# A nanobody against ribosomal protein eL30

The starting design is a 125-residue nanobody modelled against the large ribosomal subunit protein eL30 from a Hadesarchaea archaeon.

Target sequence: MDMEKELARAMQTGKVVLGTDRSLKAVKRGEAKLVILASNCPEDVADDFKHYSKISELKVIHLDKNSRELGIICGVPFTVNVLAVIDPGDSAILSAVGSG

Starting binder: DVQLVESGGGLVNPGGSLRLSCAASGRTSSIYWMGWFRQAPGKEREFVVAIFGGGNTFDAVSLEGRFTISRDNAKNTVYLQINSLRPEDTAVYYCASLVPRGGDYYPGDGAEYYWGQGTLVTVSS

Predicted structure:
Amino acid sequence: MDMEKELARAMQTGKVVLGTDRSLKAVKRGEAKLVILASNCPEDVADDFKHYSKISELKVIHLDKNSRELGIICGVPFTVNVLAVIDPGDSAILSAVGSG
Amino acid sequence: DVQLVESGGGLVNPGGSLRLSCAASGRTSSIYWMGWFRQAPGKEREFVVAIFGGGNTFDAVSLEGRFTISRDNAKNTVYLQINSLRPEDTAVYYCASLVPRGGDYYPGDGAEYYWGQGTLVTVSS
Repeated sequence: MDMEKELARAMQTGKVVLGTDRSLKAVKRGEAKLVILASNCPEDVADDFKHYSKISELKVIHLDKNSRELGIICGVPFTVNVLAVIDPGDSAILSAVGSG
Repeated sequence: DVQLVESGGGLVNPGGSLRLSCAASGRTSSIYWMGWFRQAPGKEREFVVAIFGGGNTFDAVSLEGRFTISRDNAKNTVYLQINSLRPEDTAVYYCASLVPRGGDYYPGDGAEYYWGQGTLVTVSS
């Protein structure tokens, strides 16, 4: 399963929010199904999302990509520390995280 | 290919507002996102805001609250609403689109940017 391709598909056909604040809001509203953290995401930020994964069905993963690389994967010209998938659309991104 | 035509640029006073338009034609169903960049004199071209196929919008964090993108129901035209204009917003504003190559749905290495000719926004007292 190619996580990079599946994330791009979710960006195009589903609903994804980019950025720490927007992602946290989606998580607090129970809208987020998956949070992806860049490898250089600050530890305290990552811990907030991991807390929510323990009290809900939210999945939280680190990609082995820094925030610049994650931005490229998303097809955006800016760095991405955190993103949240609300609707995977046509992507298999939720399957790729859980079991593949 | 994709063709982009901007309009709406001009001279405005500080504190004013302006709405730019960008009409797309050609292979518009292949567009990954449409958006806006700007280039101020002596600076590099910088990202402003984009809208993706599913309606998701993303903006540069440093410009939060002043730059809003919207899309016409026809889905071939996007608008940039610029509020509370400042002299530092003076720039050529370029409509841009990102198109994946090779029929892929993701940008990857082969994605291409398509650019309009630009529309000048000048903010002066």

Numbering runs sequentially along each chain and follows no antibody scheme. All structures and effects on binding are computed predictions, not measurements.

The binder's CDR1 meets target Gln12 and the backbone of target Cys74 and Gly75. In CDR2, Phe52 and Phe58 cover a hydrophobic patch formed by target Met11, Leu18, Val76 and Phe78. Framework residues Phe37 and Phe47 rest against target Pro77, while CDR3 reaches target Gly75 and the helix carrying Lys5. Each mutant is made from the running best binder and compared with it.

## The three CDRs at target Gly75 and Gln12

If L98H were made in CDR3, binding would probably be about the same. Histidine lies against target Gly75 as leucine does. Elsewhere, binder Trp33 gains contact with target Pro77, while binder Tyr105 lets go of target Lys5 and Arg9. We keep leucine.

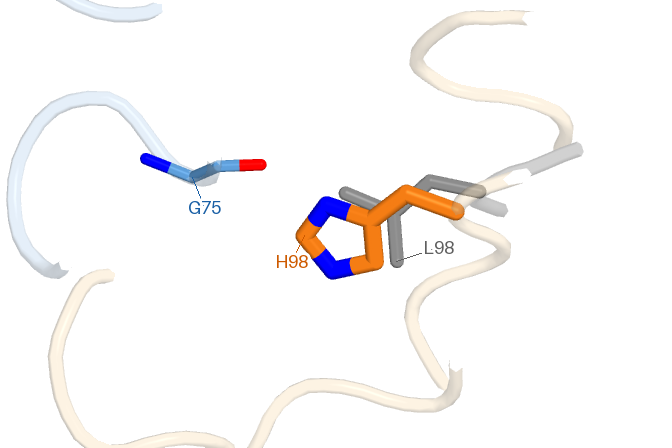
L98H beside target Gly75, with the old side chain in gray, the new one in orange and the target in blue. The close-ups each come from a single predicted structure, whose polar contacts are dashed; the discussion ignores those that don't recur across predictions.

The G53M mutant, in CDR2, is predicted to be about as able to bind. Glycine only grazes target Gln12, and methionine settles against it, but binder Tyr105 loses its hydrogen bond to target Arg9. With no evident net gain, Gly53 stays.

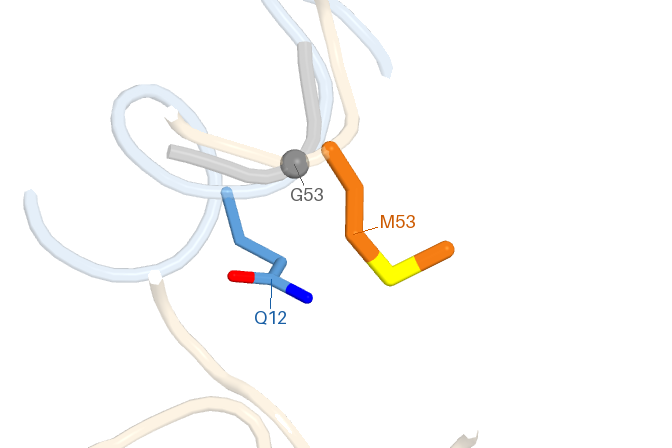
G53M beside target Gln12.

Y32D, in CDR1, is expected to leave the binder holding on far less tightly. Tyr32 leans on target Gln12 and hydrogen-bonds to the backbone of target Cys74. The mutant cannot be placed reliably, but a short, charged side chain is plausibly a poor substitute for that ring.

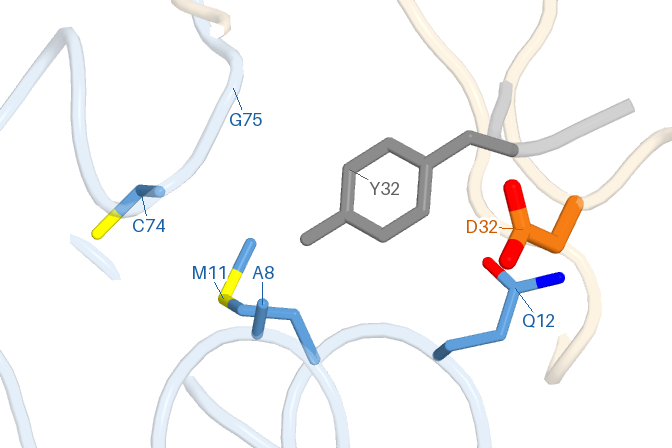
Y32D laid onto the earlier pose, with target Ala8, Gln12 and Cys74.

If we introduce L98D, the prediction is much looser binding. Leucine's contact with target Gly75 gives way to an uncertain pose. Since histidine is tolerated in this same design, the likely problem is the cost of burying a carboxylate. The starting design remains the running best.

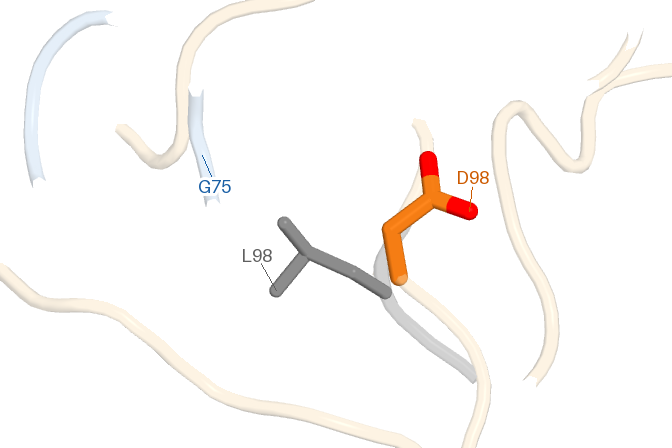
L98D laid onto the earlier pose, beside target Gly75.

## CDR2 and the hydrophobic patch, CDR3 and the helix

Versus the running best, F58Y is predicted to be the far stronger binder. The CDR2 ring keeps target Met11 and Leu18, leaves target Phe78 and adds a hydrogen bond to the Met11 backbone. That bond may contribute, as may a new salt bridge from binder Asp104 to target Lys5. We carry F58Y forward.

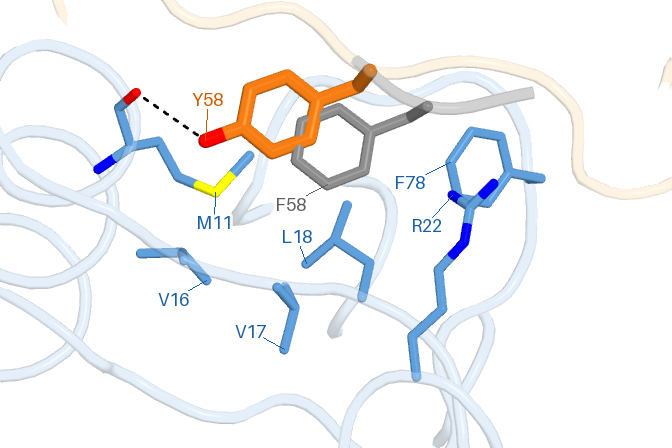
F58Y among target Met11, Leu18 and Phe78.

If D59W were made next door, modelled binding would be essentially untouched. The salt bridge from Asp59 to target Arg22 gives way to a hydrogen bond from the Trp59 backbone. Binder Glu64 now pairs with Arg22, which may compensate. We keep aspartate.

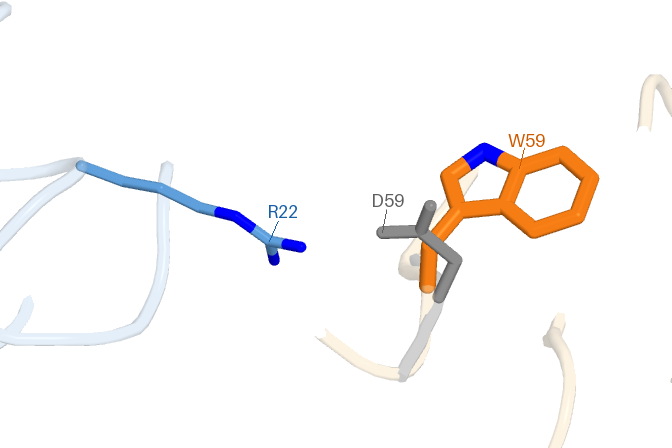
D59W beside target Arg22.

The CDR3 mutant D104I/Y106N is predicted to be less able to bind. Ile104 cannot keep the salt bridge to target Lys5. Tyr106 hydrogen-bonds to target Glu4 and lies along target Lys5 and Ala8, whereas asparagine only brushes Lys5. Either loss could be responsible, and neither mutation is kept.

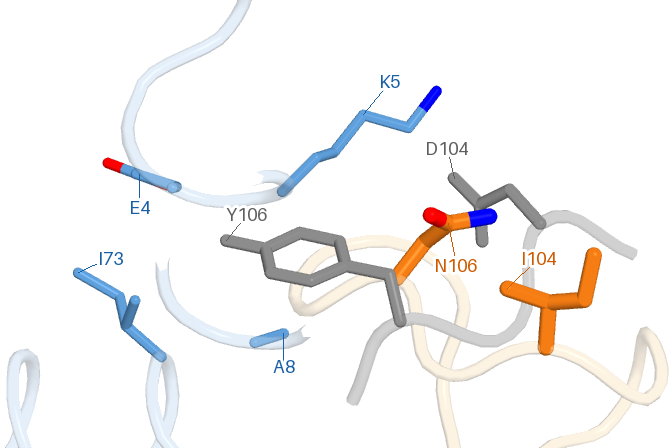
D104I/Y106N with target Glu4, Lys5, Ala8 and Ile73.

Y58G is expected to leave the binder far less tightly bound. Glycine removes the side chain that covers target Met11 and Leu18, and no dependable pose emerges. The patch probably needs some nonpolar cover from this position, and glycine may also loosen the backbone.

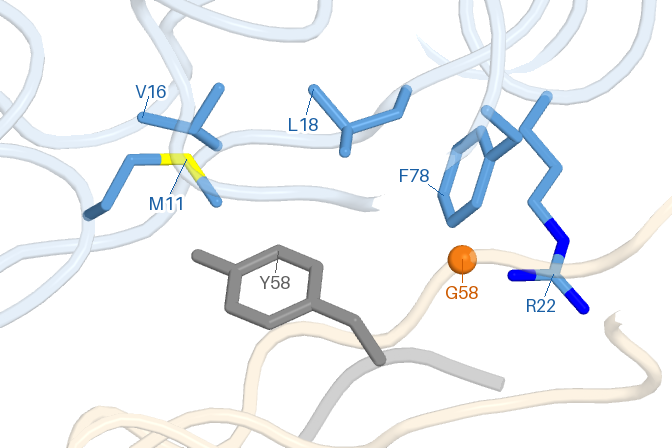
Y58G with target Met11, Leu18 and Phe78.

## CDR1 and CDR2 around target Gln12

If we introduce G53E, we can expect looser binding. In the running best, the Gly53 backbone hydrogen-bonds to target Gln12, which glutamate hardly reaches. Methionine is tolerated here in the starting design, so charge may matter more than bulk.

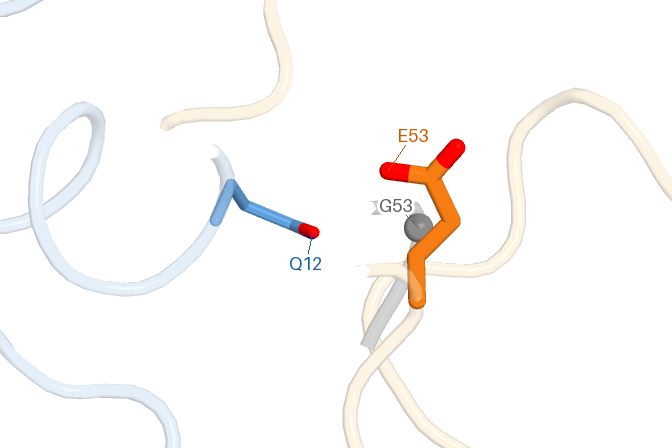
G53E beside target Gln12.

Versus the running best, Y32L is predicted to be the weaker binder. Leucine preserves both the packing and the backbone hydrogen bond with target Gln12. It lacks the hydroxyl that now links Tyr32 to the backbone of target Ala8, and binder Asp104 also loses its salt bridge to target Lys5. These losses may together account for the decline.

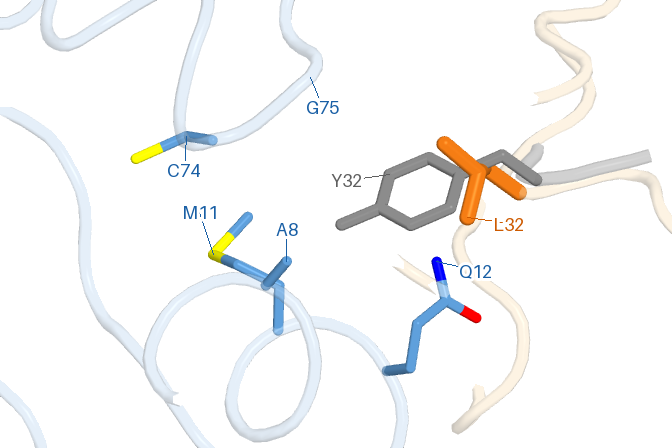
Y32L with target Ala8, Met11 and Gln12.

If Y32I/N56Q were made, predicted binding would improve. Ile32 retains only its backbone hydrogen bond to target Gln12. In CDR2, Asn56 hydrogen-bonds to the backbone of target Met11 and Gly14, while Gln56 merely skims target Gly14, Lys15 and Val16. These contacts do not explain the gain, and we cannot credit either mutation alone. Both join F58Y in the running best.

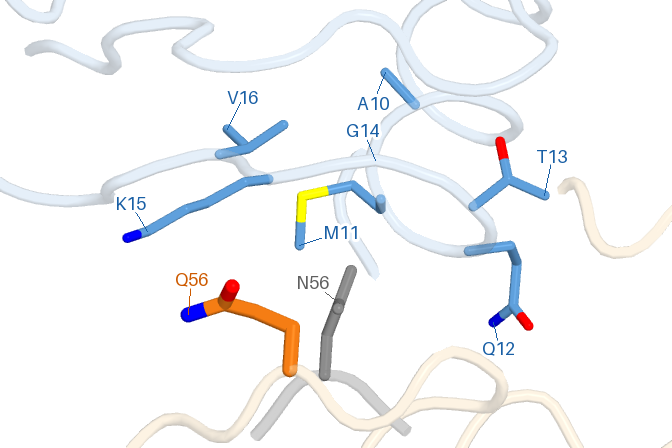
The N56Q mutation of Y32I/N56Q, with target Met11, Gly14, Lys15 and Val16.

## The target loop at Gly75 and Val76

L98H, made on this new background, is predicted to leave the binder far less able to bind. Leu98 still sits against target Gly75, but the histidine mutant has no trustworthy placement. A mutation that is neutral in one design can thus be costly in a close relative.

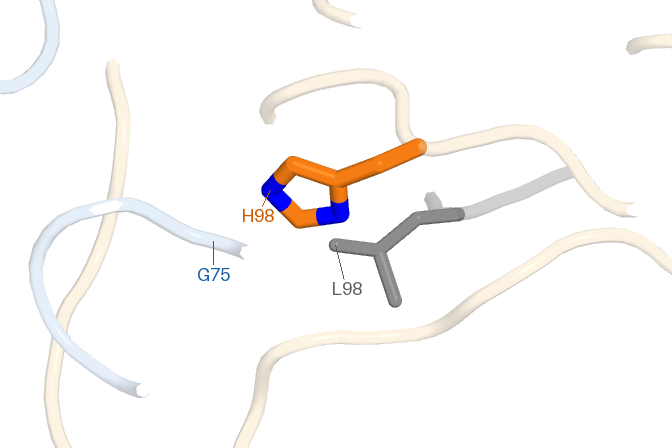
L98H beside target Gly75.

F52Y/L98F is expected to leave the binder gripping much less tightly. Phe52 contacts target Met11 and Val76, and Leu98 contacts target Gly75; the mutant's pose is uncertain. Both side chains grow, so crowding is plausible, though we cannot separate their effects.

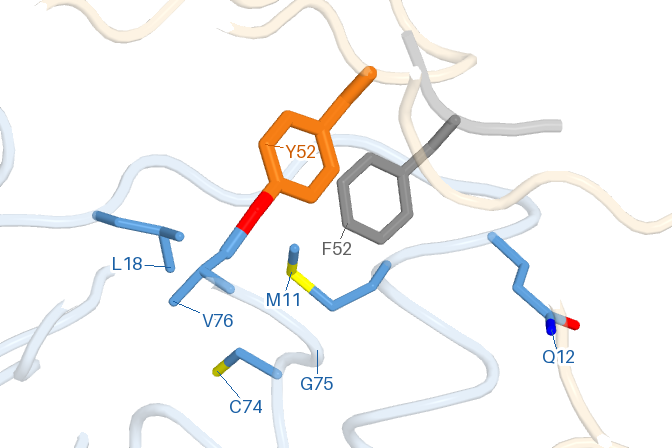
The F52Y mutation of F52Y/L98F, with target Met11, Gly75 and Val76.

If we introduce F52V, the prediction is far looser binding. No reliable arrangement replaces the contacts of Phe52 with target Met11 and Val76. Valine is hydrophobic too, but is probably too short to fill the ring's place. Phe52 and Leu98 both stay.

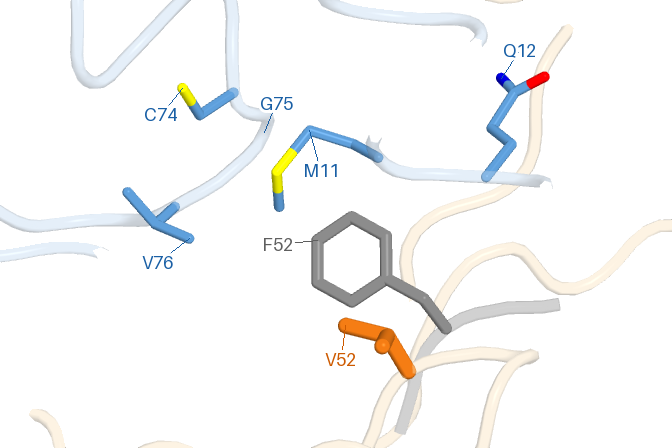
F52V with target Met11, Gln12 and Val76.

## From target Gln12 across to Ile73 and Leu18

Versus the running best, I32T is predicted to be a much weaker binder. The backbone hydrogen bond to target Gln12 fades to a glancing contact. Threonine branches like isoleucine but is smaller and polar, suggesting that nonpolar bulk helps position CDR1.

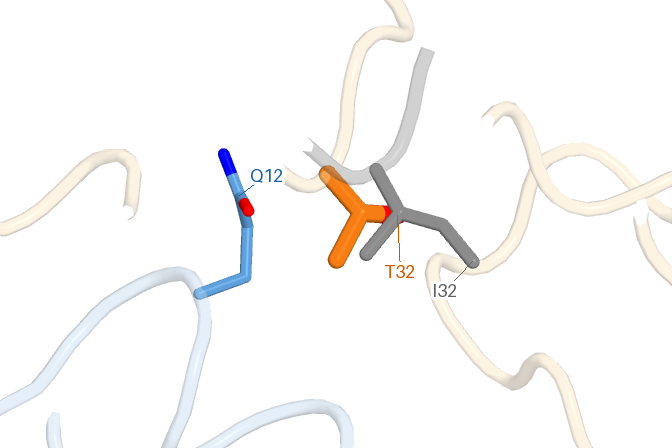
I32T beside target Gln12.

If G54Y were made in CDR2, modelled binding would be severely compromised. Gly54 forms a backbone-to-backbone hydrogen bond with target Gln12. Tyrosine instead meets target Lys15 and bonds to the backbone of target Val16. Its bulk probably prevents the close approach that glycine allows.

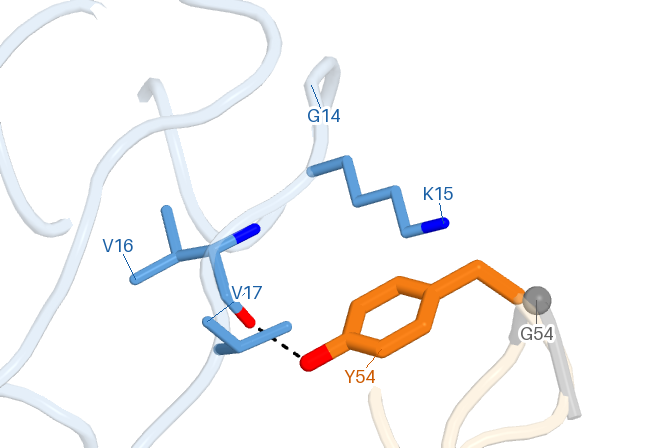
G54Y with the old binder laid onto the new pose, near target Gly14, Lys15 and Val16.

The P107I mutant, in CDR3, is predicted to be far less able to bind. Proline fits against target Ile73 and Gly75, whereas isoleucine makes only faint contact with target Ile72 and Gly75. The rigid proline ring may both supply the fit and shape the loop. The running best is unchanged.

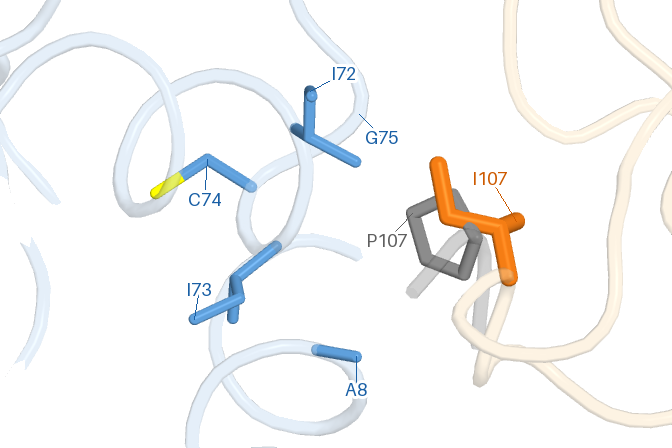
P107I with target Ile72, Ile73 and Gly75.

Y58V is expected to leave the binder more tightly bound. In the running best, Tyr58 covers target Met11 and Leu18 and bonds to the backbone of target Val16. Valine nestles against target Leu18 and Phe78, and binder Val61 gains contact with target Arg22. A compact side chain may let this region sit closer; neither ring nor hydroxyl appears essential in this background. We carry Y58V forward.

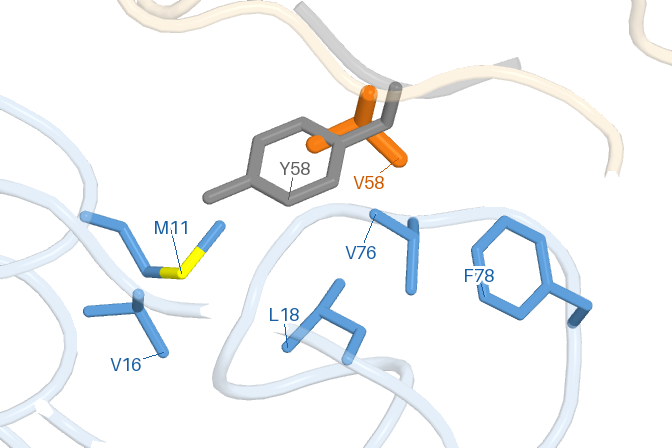
Y58V among target Met11, Val16, Leu18 and Phe78.

## The whole interface

The best design overall carries Y32I/N56Q/F58V relative to the start. It is predicted to bind far better, with a confidently modelled interface.

Final binder: DVQLVESGGGLVNPGGSLRLSCAASGRTSSIIWMGWFRQAPGKEREFVVAIFGGGQTVDAVSLEGRFTISRDNAKNTVYLQINSLRPEDTAVYYCASLVPRGGDYYPGDGAEYYWGQGTLVTVSS

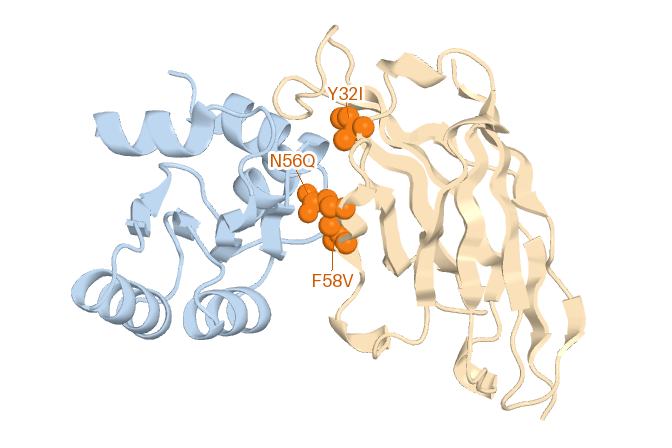
The final complex, with the target in pale blue, the binder in pale orange and the side chains that differ from the start as orange spheres.

The predictions favor well-fitted nonpolar cover: binder Phe52 on target Met11, Val58 on target Leu18 and Phe78, and Leu98 and Pro107 at target Gly75. Binder Trp33, Phe37 and Phe47 also hold that target loop, though no mutant tests them.

Polar contacts surround this core. Binder Gly54 bonds to the backbone of target Gln12, and Gln56, favored together with Ile32, bonds in the final model to the backbone of target Met11 and Val16. Binder Tyr106 engages target Glu4 and Lys5, while the salt bridge from binder Asp59 to target Arg22 appears replaceable.

On the binder, the predictions argue against acidic residues at 32, 53 and 98, threonine at 32, valine at 52, bulk at 54, glycine at 58 and isoleucine at 107, as well as the pairs F52Y/L98F and D104I/Y106N. They also favor retaining leucine at 98, where tolerance for histidine depends on the rest of the design.